# Fitting a minibinder to a mussel HEPN domain

The target is a DZIP3-like HEPN domain-containing protein from the mussel Mytilus edulis, and the binder is a 63-residue miniprotein with three helices.

Target sequence: MMAPLLEEEENYIRLALLLKGVSPRAVRTFFDKEFPPTYLPSTLNKNYNTLNLTSVNQPINGFDCLPLPGETTPGPDLARIKWYRNILAHHDSNTMPTGDFNTAWTNVVDAVSRLGGVPMNQECQELKVKILDQSNQEIMLEIKQSQEEMKELRRTMDIENSTIRENLRDLQDSHSTLQTEHSSTTKS

Starting binder: MSRRERIVEAYKRLVRAYKRFRRSGYRSPRDRREFEEALERVEALGLPGLDFLDMMDVLEEAA

Structure prediction before any mutation:
Amino acid sequence: MMAPLLEEEENYIRLALLLKGVSPRAVRTFFDKEFPPTYLPSTLNKNYNTLNLTSVNQPINGFDCLPLPGETTPGPDLARIKWYRNILAHHDSNTMPTGDFNTAWTNVVDAVSRLGGVPMNQECQELKVKILDQSNQEIMLEIKQSQEEMKELRRTMDIENSTIRENLRDLQDSHSTLQTEHSSTTKS
Amino acid sequence: MSRRERIVEAYKRLVRAYKRFRRSGYRSPRDRREFEEALERVEALGLPGLDFLDMMDVLEEAA
Repeated sequence: MMAPLLEEEENYIRLALLLKGVSPRAVRTFFDKEFPPTYLPSTLNKNYNTLNLTSVNQPINGFDCLPLPGETTPGPDLARIKWYRNILAHHDSNTMPTGDFNTAWTNVVDAVSRLGGVPMNQECQELKVKILDQSNQEIMLEIKQSQEEMKELRRTMDIENSTIRENLRDLQDSHSTLQTEHSSTTKS
Repeated sequence: MSRRERIVEAYKRLVRAYKRFRRSGYRSPRDRREFEEALERVEALGLPGLDFLDMMDVLEEAA
């Protein structure tokens, strides 16, 4: 039998599983409801950008602001999920004090439940009482390592995207020139 | 082509498809299908530990 986890290690793993395992599906459920696969004009909402996860205010130390407790519409709920995912991503110790955990848990579960409904709330309640061990911890650490590798791939994509935009502009210019020349030749 | 090169190419296609879909105000069923197909292709290449929200963060930054 593996050694038992410390309570603060379990807090970290539970929050990580909530934020990585449940919250993305809740947000996807909201996304599909707001923007269904078939076009429905009444499903568009001009009052907010539901996928603008990067528009949240930055705190002095690089974190977004946590919305006020009474703000229970989808935008604030997405911001809450993003806020705690950023905190988890920058957390070095793989532990979380129980007070911080309880606050994060309540905020994320409420957001997840509003976005994803009863099935997501049920998953959160099951996760709250799930028996955890070091294999769960190892899985979360592997996910964290994969995310760090993907940060490097994103940097590669950003460099290549700048090059692609320049090349596409050049290709579009060449295509327009060739179309104009071919039109003139065909008409003549 | 290596696995990493296939992943990078799949991400480039996903970014382009997302930009078109976003420009339509998320209203184009054709652009939605192309976005979902590109997303499925990236997921099929085996990117463990990344979820929908990680992908949306990358796509919003690229847009």

Every structure and binding outcome here is a computational estimate, and none has been measured.

The starting design lies across two regions of the target. The binder's F52 and L53, early in helix 3, rest on the target helix carrying P24, V27, R28 and F31, while the binder's D51 and D54 form salt bridges with target K20 and R85. Helix 2 and the loop before it reach the target loop around F35 and Y39. On the other side, the binder's Y11, K12, L50 and E61 meet a target helix running through M150 to E160.

Each step makes one or two replacements in the running best, the top design so far, and is compared with it.

## 1. E60R

E60, in the binder's helix 3, only grazes target N52 and T54. Within the binder, the E60R change does not appreciably alter predicted affinity, so the starting design stays.

The arginine lies against target T54 and F63, but also near the positive K82. The binder shifts, gaining contacts with target E149 and L53 and losing some with F31 and Y39. The gains and losses may simply cancel.

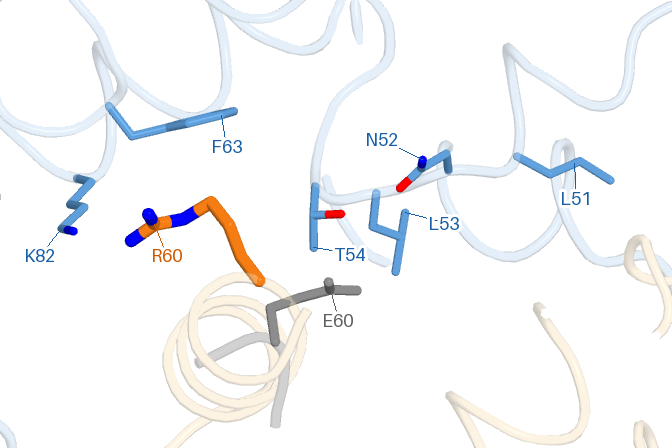
E60R near target T54, F63 and K82, with the old side chain in gray, the new one in orange and the target's residues in blue. Here and below, any dashes link polar atoms that lie close in one sampled model; a bond that most other predictions lack is treated as absent in the text.

## 2. L53W

The binder's L53, in helix 3, nestles against target P24, V27 and R85. Introduce L53W and what you get is a decline in predicted binding, so leucine stays.

The model cannot place this variant reliably. Tryptophan's broad, rigid rings may be too bulky for the space that leucine occupies.

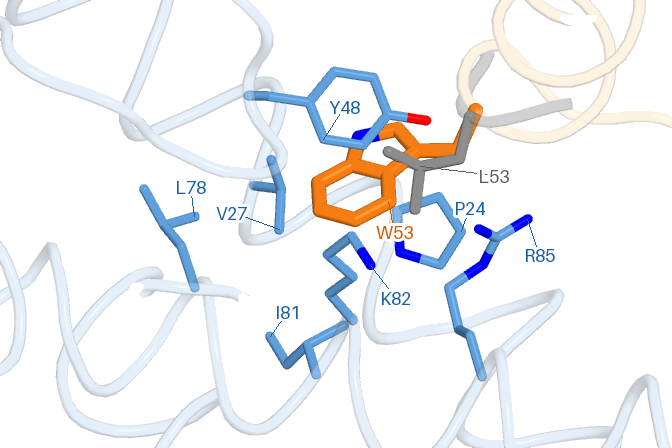
L53W with target P24, V27, I81 and R85.

## 3. V58L

V58 sits in the binder's helix 3 and has no consistent contact with the target. Our model suggests that V58L enhances recognition of the target, and it joins the running best.

Leucine reaches target M150 and R154. It is one carbon longer than valine, probably enough to cross a gap and bury nonpolar surface against the methionine and the arginine's hydrocarbon stem. Leucine is also generally more comfortable in a helix.

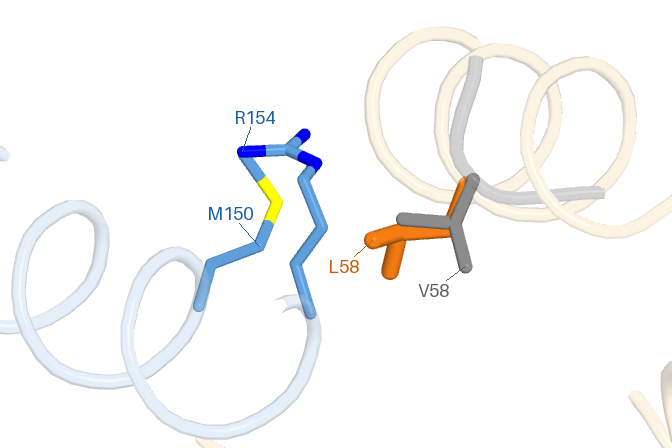
V58L beside target M150 and R154.

## 4. E36R

E36, in the binder's helix 2, makes a salt bridge with target R28. E36R is evaluated for its effect on binding, and the computed call is favorable. It is carried forward.

The arginine pairs with target D32, hydrogen-bonds to the backbone of F35 and leans on P37. It is close to the like-charged R28, but the binder's E43 now takes over that salt bridge. The reversal likely pays because the target offers both charges here, and each ends up with a partner.

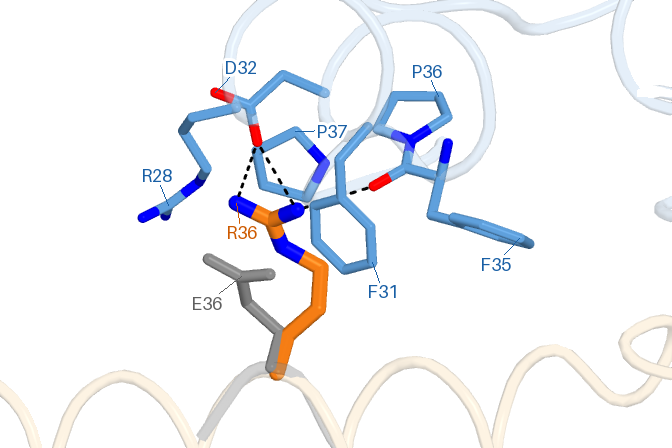
E36R among target R28, D32, F35 and P37, with the old binder laid onto the new pose.

## 5. D51I

D51, in the loop before the binder's helix 3, bridges to target K20 and R85 and touches P24. D51I renders the binder far less potent at binding in the prediction, and is dropped.

No dependable pose emerges. Isoleucine cannot pair with either positive residue, so the likely cost is the loss of a charged anchor.

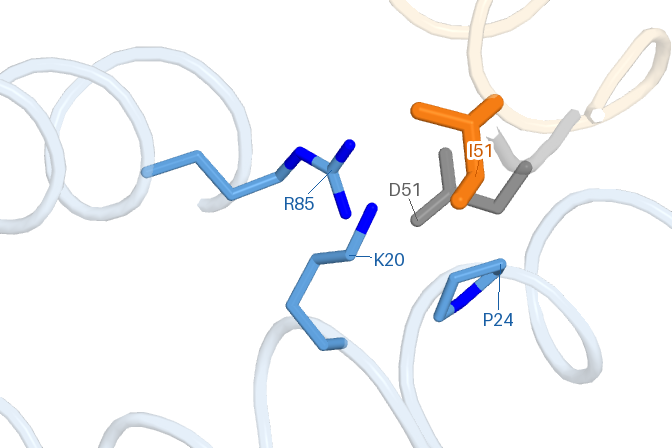
D51I near target K20, P24 and R85, with the variant laid onto the earlier design's pose.

## 6. Y11Q

Y11, in the binder's helix 1, lies against target L153 and M157. Scored against the running best, the Y11Q variant is predicted to bind worse, so tyrosine remains.

Glutamine makes only glancing contact with those residues. A slim, polar side chain probably covers this greasy patch less well than an aromatic ring.

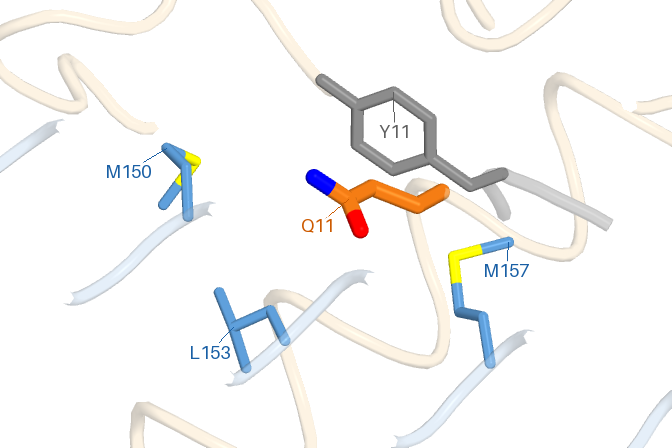
Y11Q facing target M150, L153 and M157.

## 7. L53D

This step returns to the binder's L53 and its neighbors, target P24, V27 and R85. The L53D change leaves predicted affinity about the same, and the running best is kept.

The binder, however, adopts a different pose, in which the aspartate has no lasting target contact. The tie therefore compares two arrangements, and does not show that aspartate suits leucine's site. The contacts do not explain why the new pose does as well.

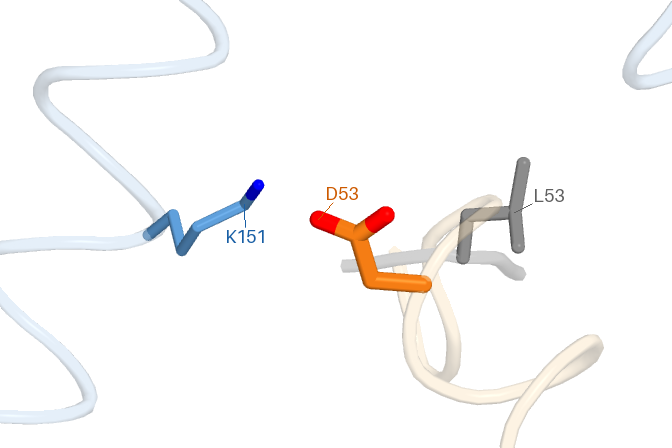
L53D with target K151, the old binder laid onto the new pose.

## 8. F52I

F52, in the binder's helix 3, presses against target V27, R28 and F31. Introduce F52I and modelled binding declines, so phenylalanine stays.

Isoleucine touches the same residues, but the binder's L53 slips off target P24 and V27 toward I81, and its Y11 loses target L153. Despite new contacts elsewhere, the smaller, branched side chain seems to seat the binder less well than a flat ring.

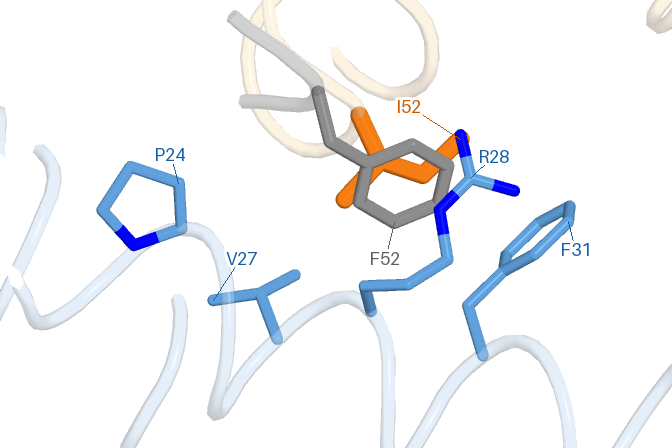
F52I against target V27, R28 and F31.

## 9. L50Y/E61Y

The binder's loop residue L50 touches target M150, and E61 in helix 3 lies along target R154 and forms a salt bridge with it. Our model suggests that L50Y/E61Y hinders recognition of the target, and neither replacement is kept.

Y50 reaches target M150 and L153. Y61 still touches R154 and adds a hydrogen bond to D158, but the salt bridge is gone. Losing that charge pair may outweigh the added contact, though either tyrosine could be responsible.

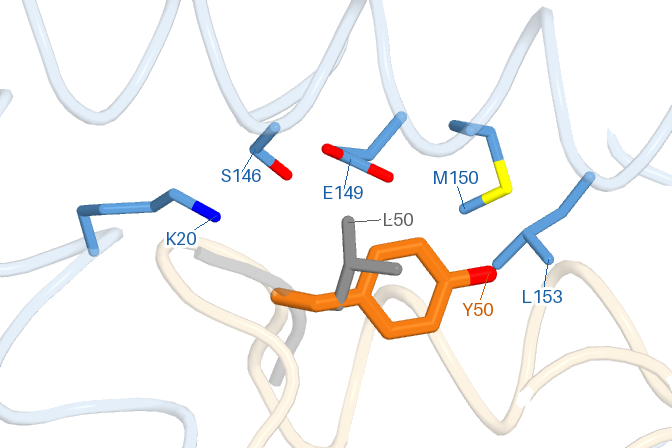
L50Y near target E149, M150 and L153.

## 10. V8D/Y26F

V8, in the binder's helix 1, touches target T156, while Y26, in the following loop, rests on target F35. When V8D/Y26F is evaluated, the computed call is strongly favorable. Both replacements enter the running best.

D8 keeps the contact with T156 and adds a hydrogen bond, which valine's side chain cannot make. F26 stays on target F35 and also meets N52. The binder's K12, R36 and D51 gain contacts too, while L39 and E61 lose some. A polar partner for the threonine and a ring with no hydroxyl to bury could each help, but their shares cannot be separated.

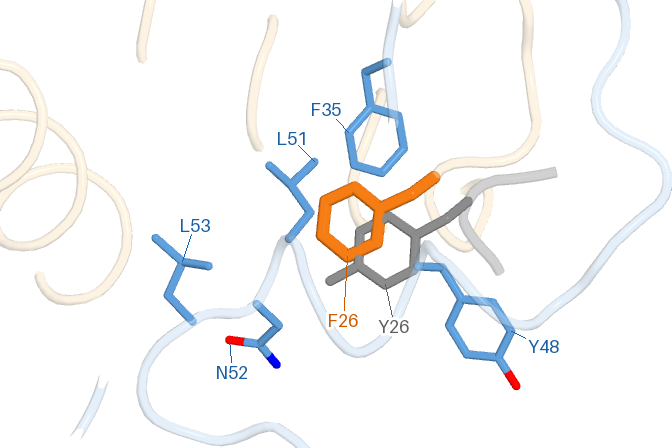
Y26F beside target F35 and N52.

## 11. Y11F

The binder's Y11 still covers target L153 and M157. Y11F renders the binder neither more nor less potent in the prediction, and tyrosine is retained.

Phenylalanine makes the same contacts. Together with Y11Q, this suggests that the ring does the work and the hydroxyl adds little.

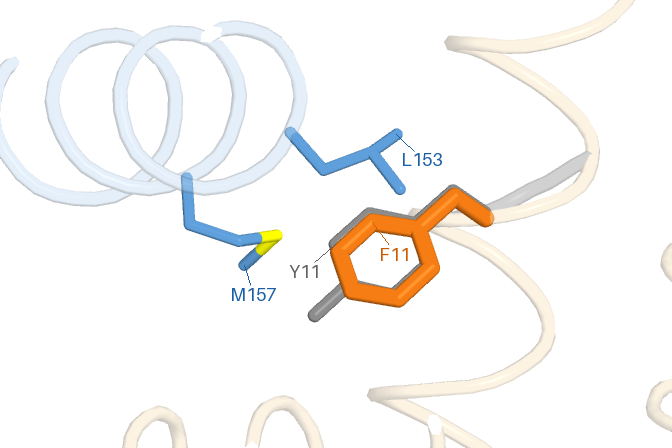
Y11F against target L153 and M157.

## 12. F52V

The ring of the binder's F52 spans target V27, R28 and F31. The F52V variant is scored against the running best, and its predicted binding is judged far worse. It is discarded.

Valine keeps R28 and F31 but no longer reaches V27. The pose shifts, and helix 1 loses its links to target E149 and T156. As with isoleucine, too little bulk here appears to unsettle distant parts of the interface.

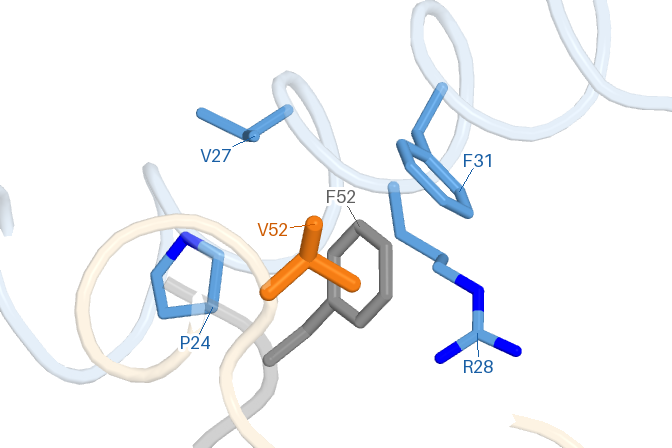
F52V with target V27, R28 and F31.

## 13. L53A

In the running best, the binder's L53 touches target S23 as well as P24, V27 and R85. The L53A change sharply decreases predicted affinity, so leucine stays.

Alanine retains only R85, and as the binder shifts, helix 1 gives up contacts with target E149, T156 and M157. This pose seems to need a medium-sized nonpolar residue here: alanine is probably too small and tryptophan too large, while aspartate draws level only in another pose.

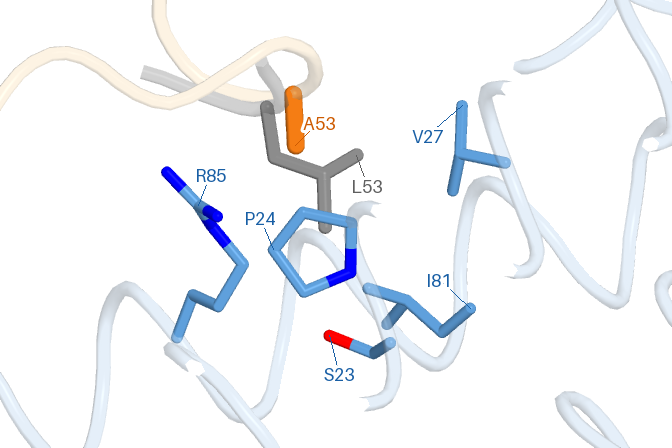
L53A near target S23, P24, V27 and R85.

## 14. D54S

D54, in the binder's helix 3, pairs with target K20 and R85 and touches M150. Introduce D54S and the result is a drop in predicted binding, so it is not adopted.

Serine hydrogen-bonds to R85 and keeps M150, but forms no salt bridges. A neutral hydroxyl is apparently a poor substitute for negative charge between these positive residues, which echoes D51I.

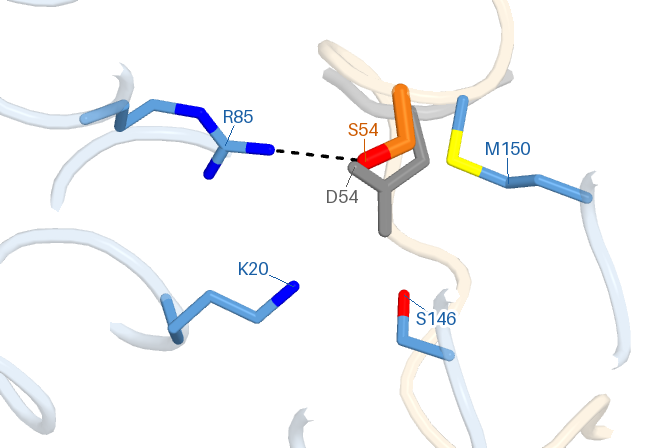
D54S among target K20, R85 and M150.

## 15. R32Y

R32, in the binder's helix 2, rests on target F35 and hydrogen-bonds to the backbone of P36 and T38. Our model suggests that R32Y has little effect on recognition, and the running best is unchanged.

Tyrosine bonds to the backbone of target F35 and P36 and lies against F35, Y39 and L44. Both side chains can offer the loop a hydrogen bond and a broad surface, which may explain the even trade.

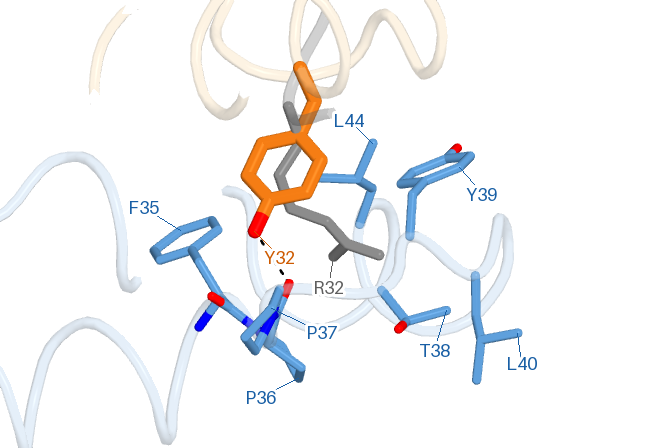
R32Y along the target loop that includes F35, P36, T38 and Y39.

## 16. R4E/F52S

R4, in the binder's helix 1, forms a salt bridge with target E149, and the binder's F52 covers target V27, R28 and F31. The computed call on R4E/F52S is strongly unfavorable, and the pair is dropped.

The model finds no trustworthy placement. E4 would face a like charge, and serine removes the ring at position 52. The earlier F52 variants suggest that serine alone could be costly, so the effect of R4E remains unknown.

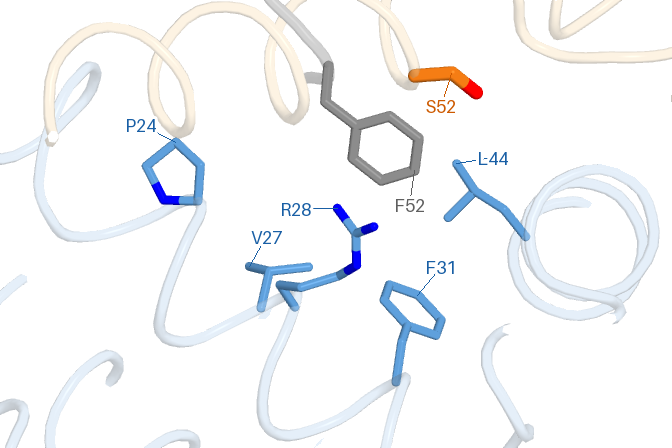
F52S with target V27, R28 and F31.

## 17. L39F/E43D

In the binder's helix 2, L39 brushes target R28 and F31, and E43 makes a salt bridge with R28. L39F/E43D renders the binder less potent in the model, and neither is kept.

F39 only skims R28, while D43 preserves the salt bridge and the binder's E40 joins in. The binder's F26 and R32 lose contacts with target F35 and P36, respectively. The pair may loosen the hold on that loop, but neither replacement can be singled out.

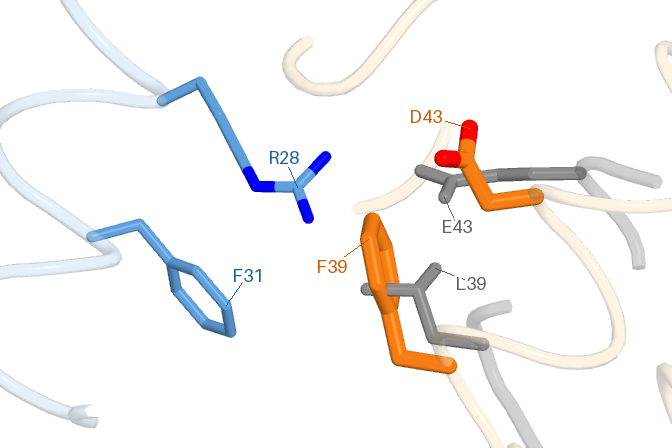
L39F/E43D near target R28 and F31.

## 18. R22N

R22, in the binder's helix 1, makes no persistent contact with the target. Against the running best, the predicted binding of R22N is judged far worse, so arginine stays.

The variant cannot be positioned with confidence, and the contacts do not explain why. Asparagine favors helices less than arginine does, so an effect on the binder's own fold is one possibility.

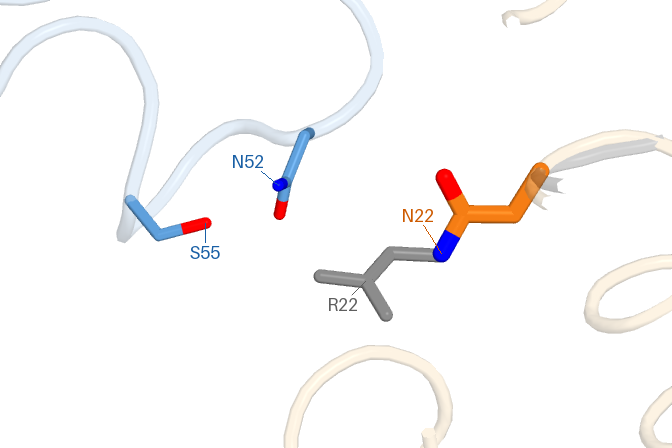
R22N near target N52 and S55, with the variant laid onto the earlier design's pose.

## The final design

The overall best comes from step 10 and carries V8D/Y26F/E36R/V58L. Its interface is modelled with confidence, and it is predicted to bind far better than the start.

Final binder: MSRRERIDEAYKRLVRAYKRFRRSGFRSPRDRREFREALERVEALGLPGLDFLDMMDLLEEAA

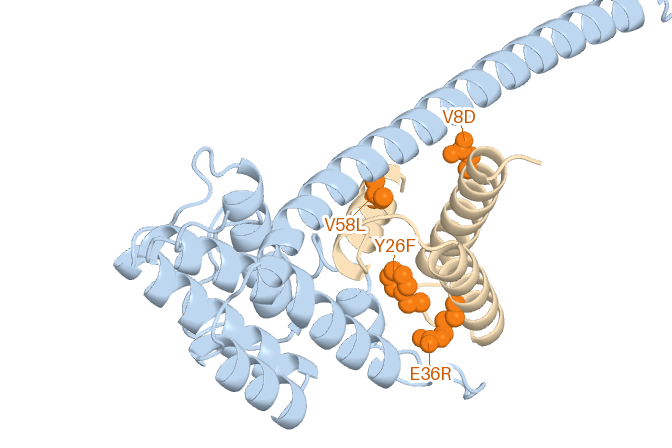
The whole final complex, with the target in pale blue, the binder in pale orange and the side chains that differ from the start as orange spheres.

## What this target wants

The predictions favor a central cluster at binder positions 51 to 54: aspartates at 51 and 54 for target K20 and R85, phenylalanine at 52 over V27, R28 and F31, and leucine at 53 against P24 and V27.

Along the target helix from M150 to M157, they favor an aromatic ring at binder position 11 and leucine at 58. At the target's F35 loop, they favor arginine at binder position 36, with E43 available to pair with target R28, and accept arginine or tyrosine at 32. Binder D8 and F26 are favored as a pair.

The predictions argue against neutralizing the central aspartates, shrinking F52, putting alanine or tryptophan at 53, or trading the ring at 11 for glutamine. The L50Y/E61Y and L39F/E43D pairs also fare poorly, and R22N warns that a residue with no steady target contact is not necessarily free to change.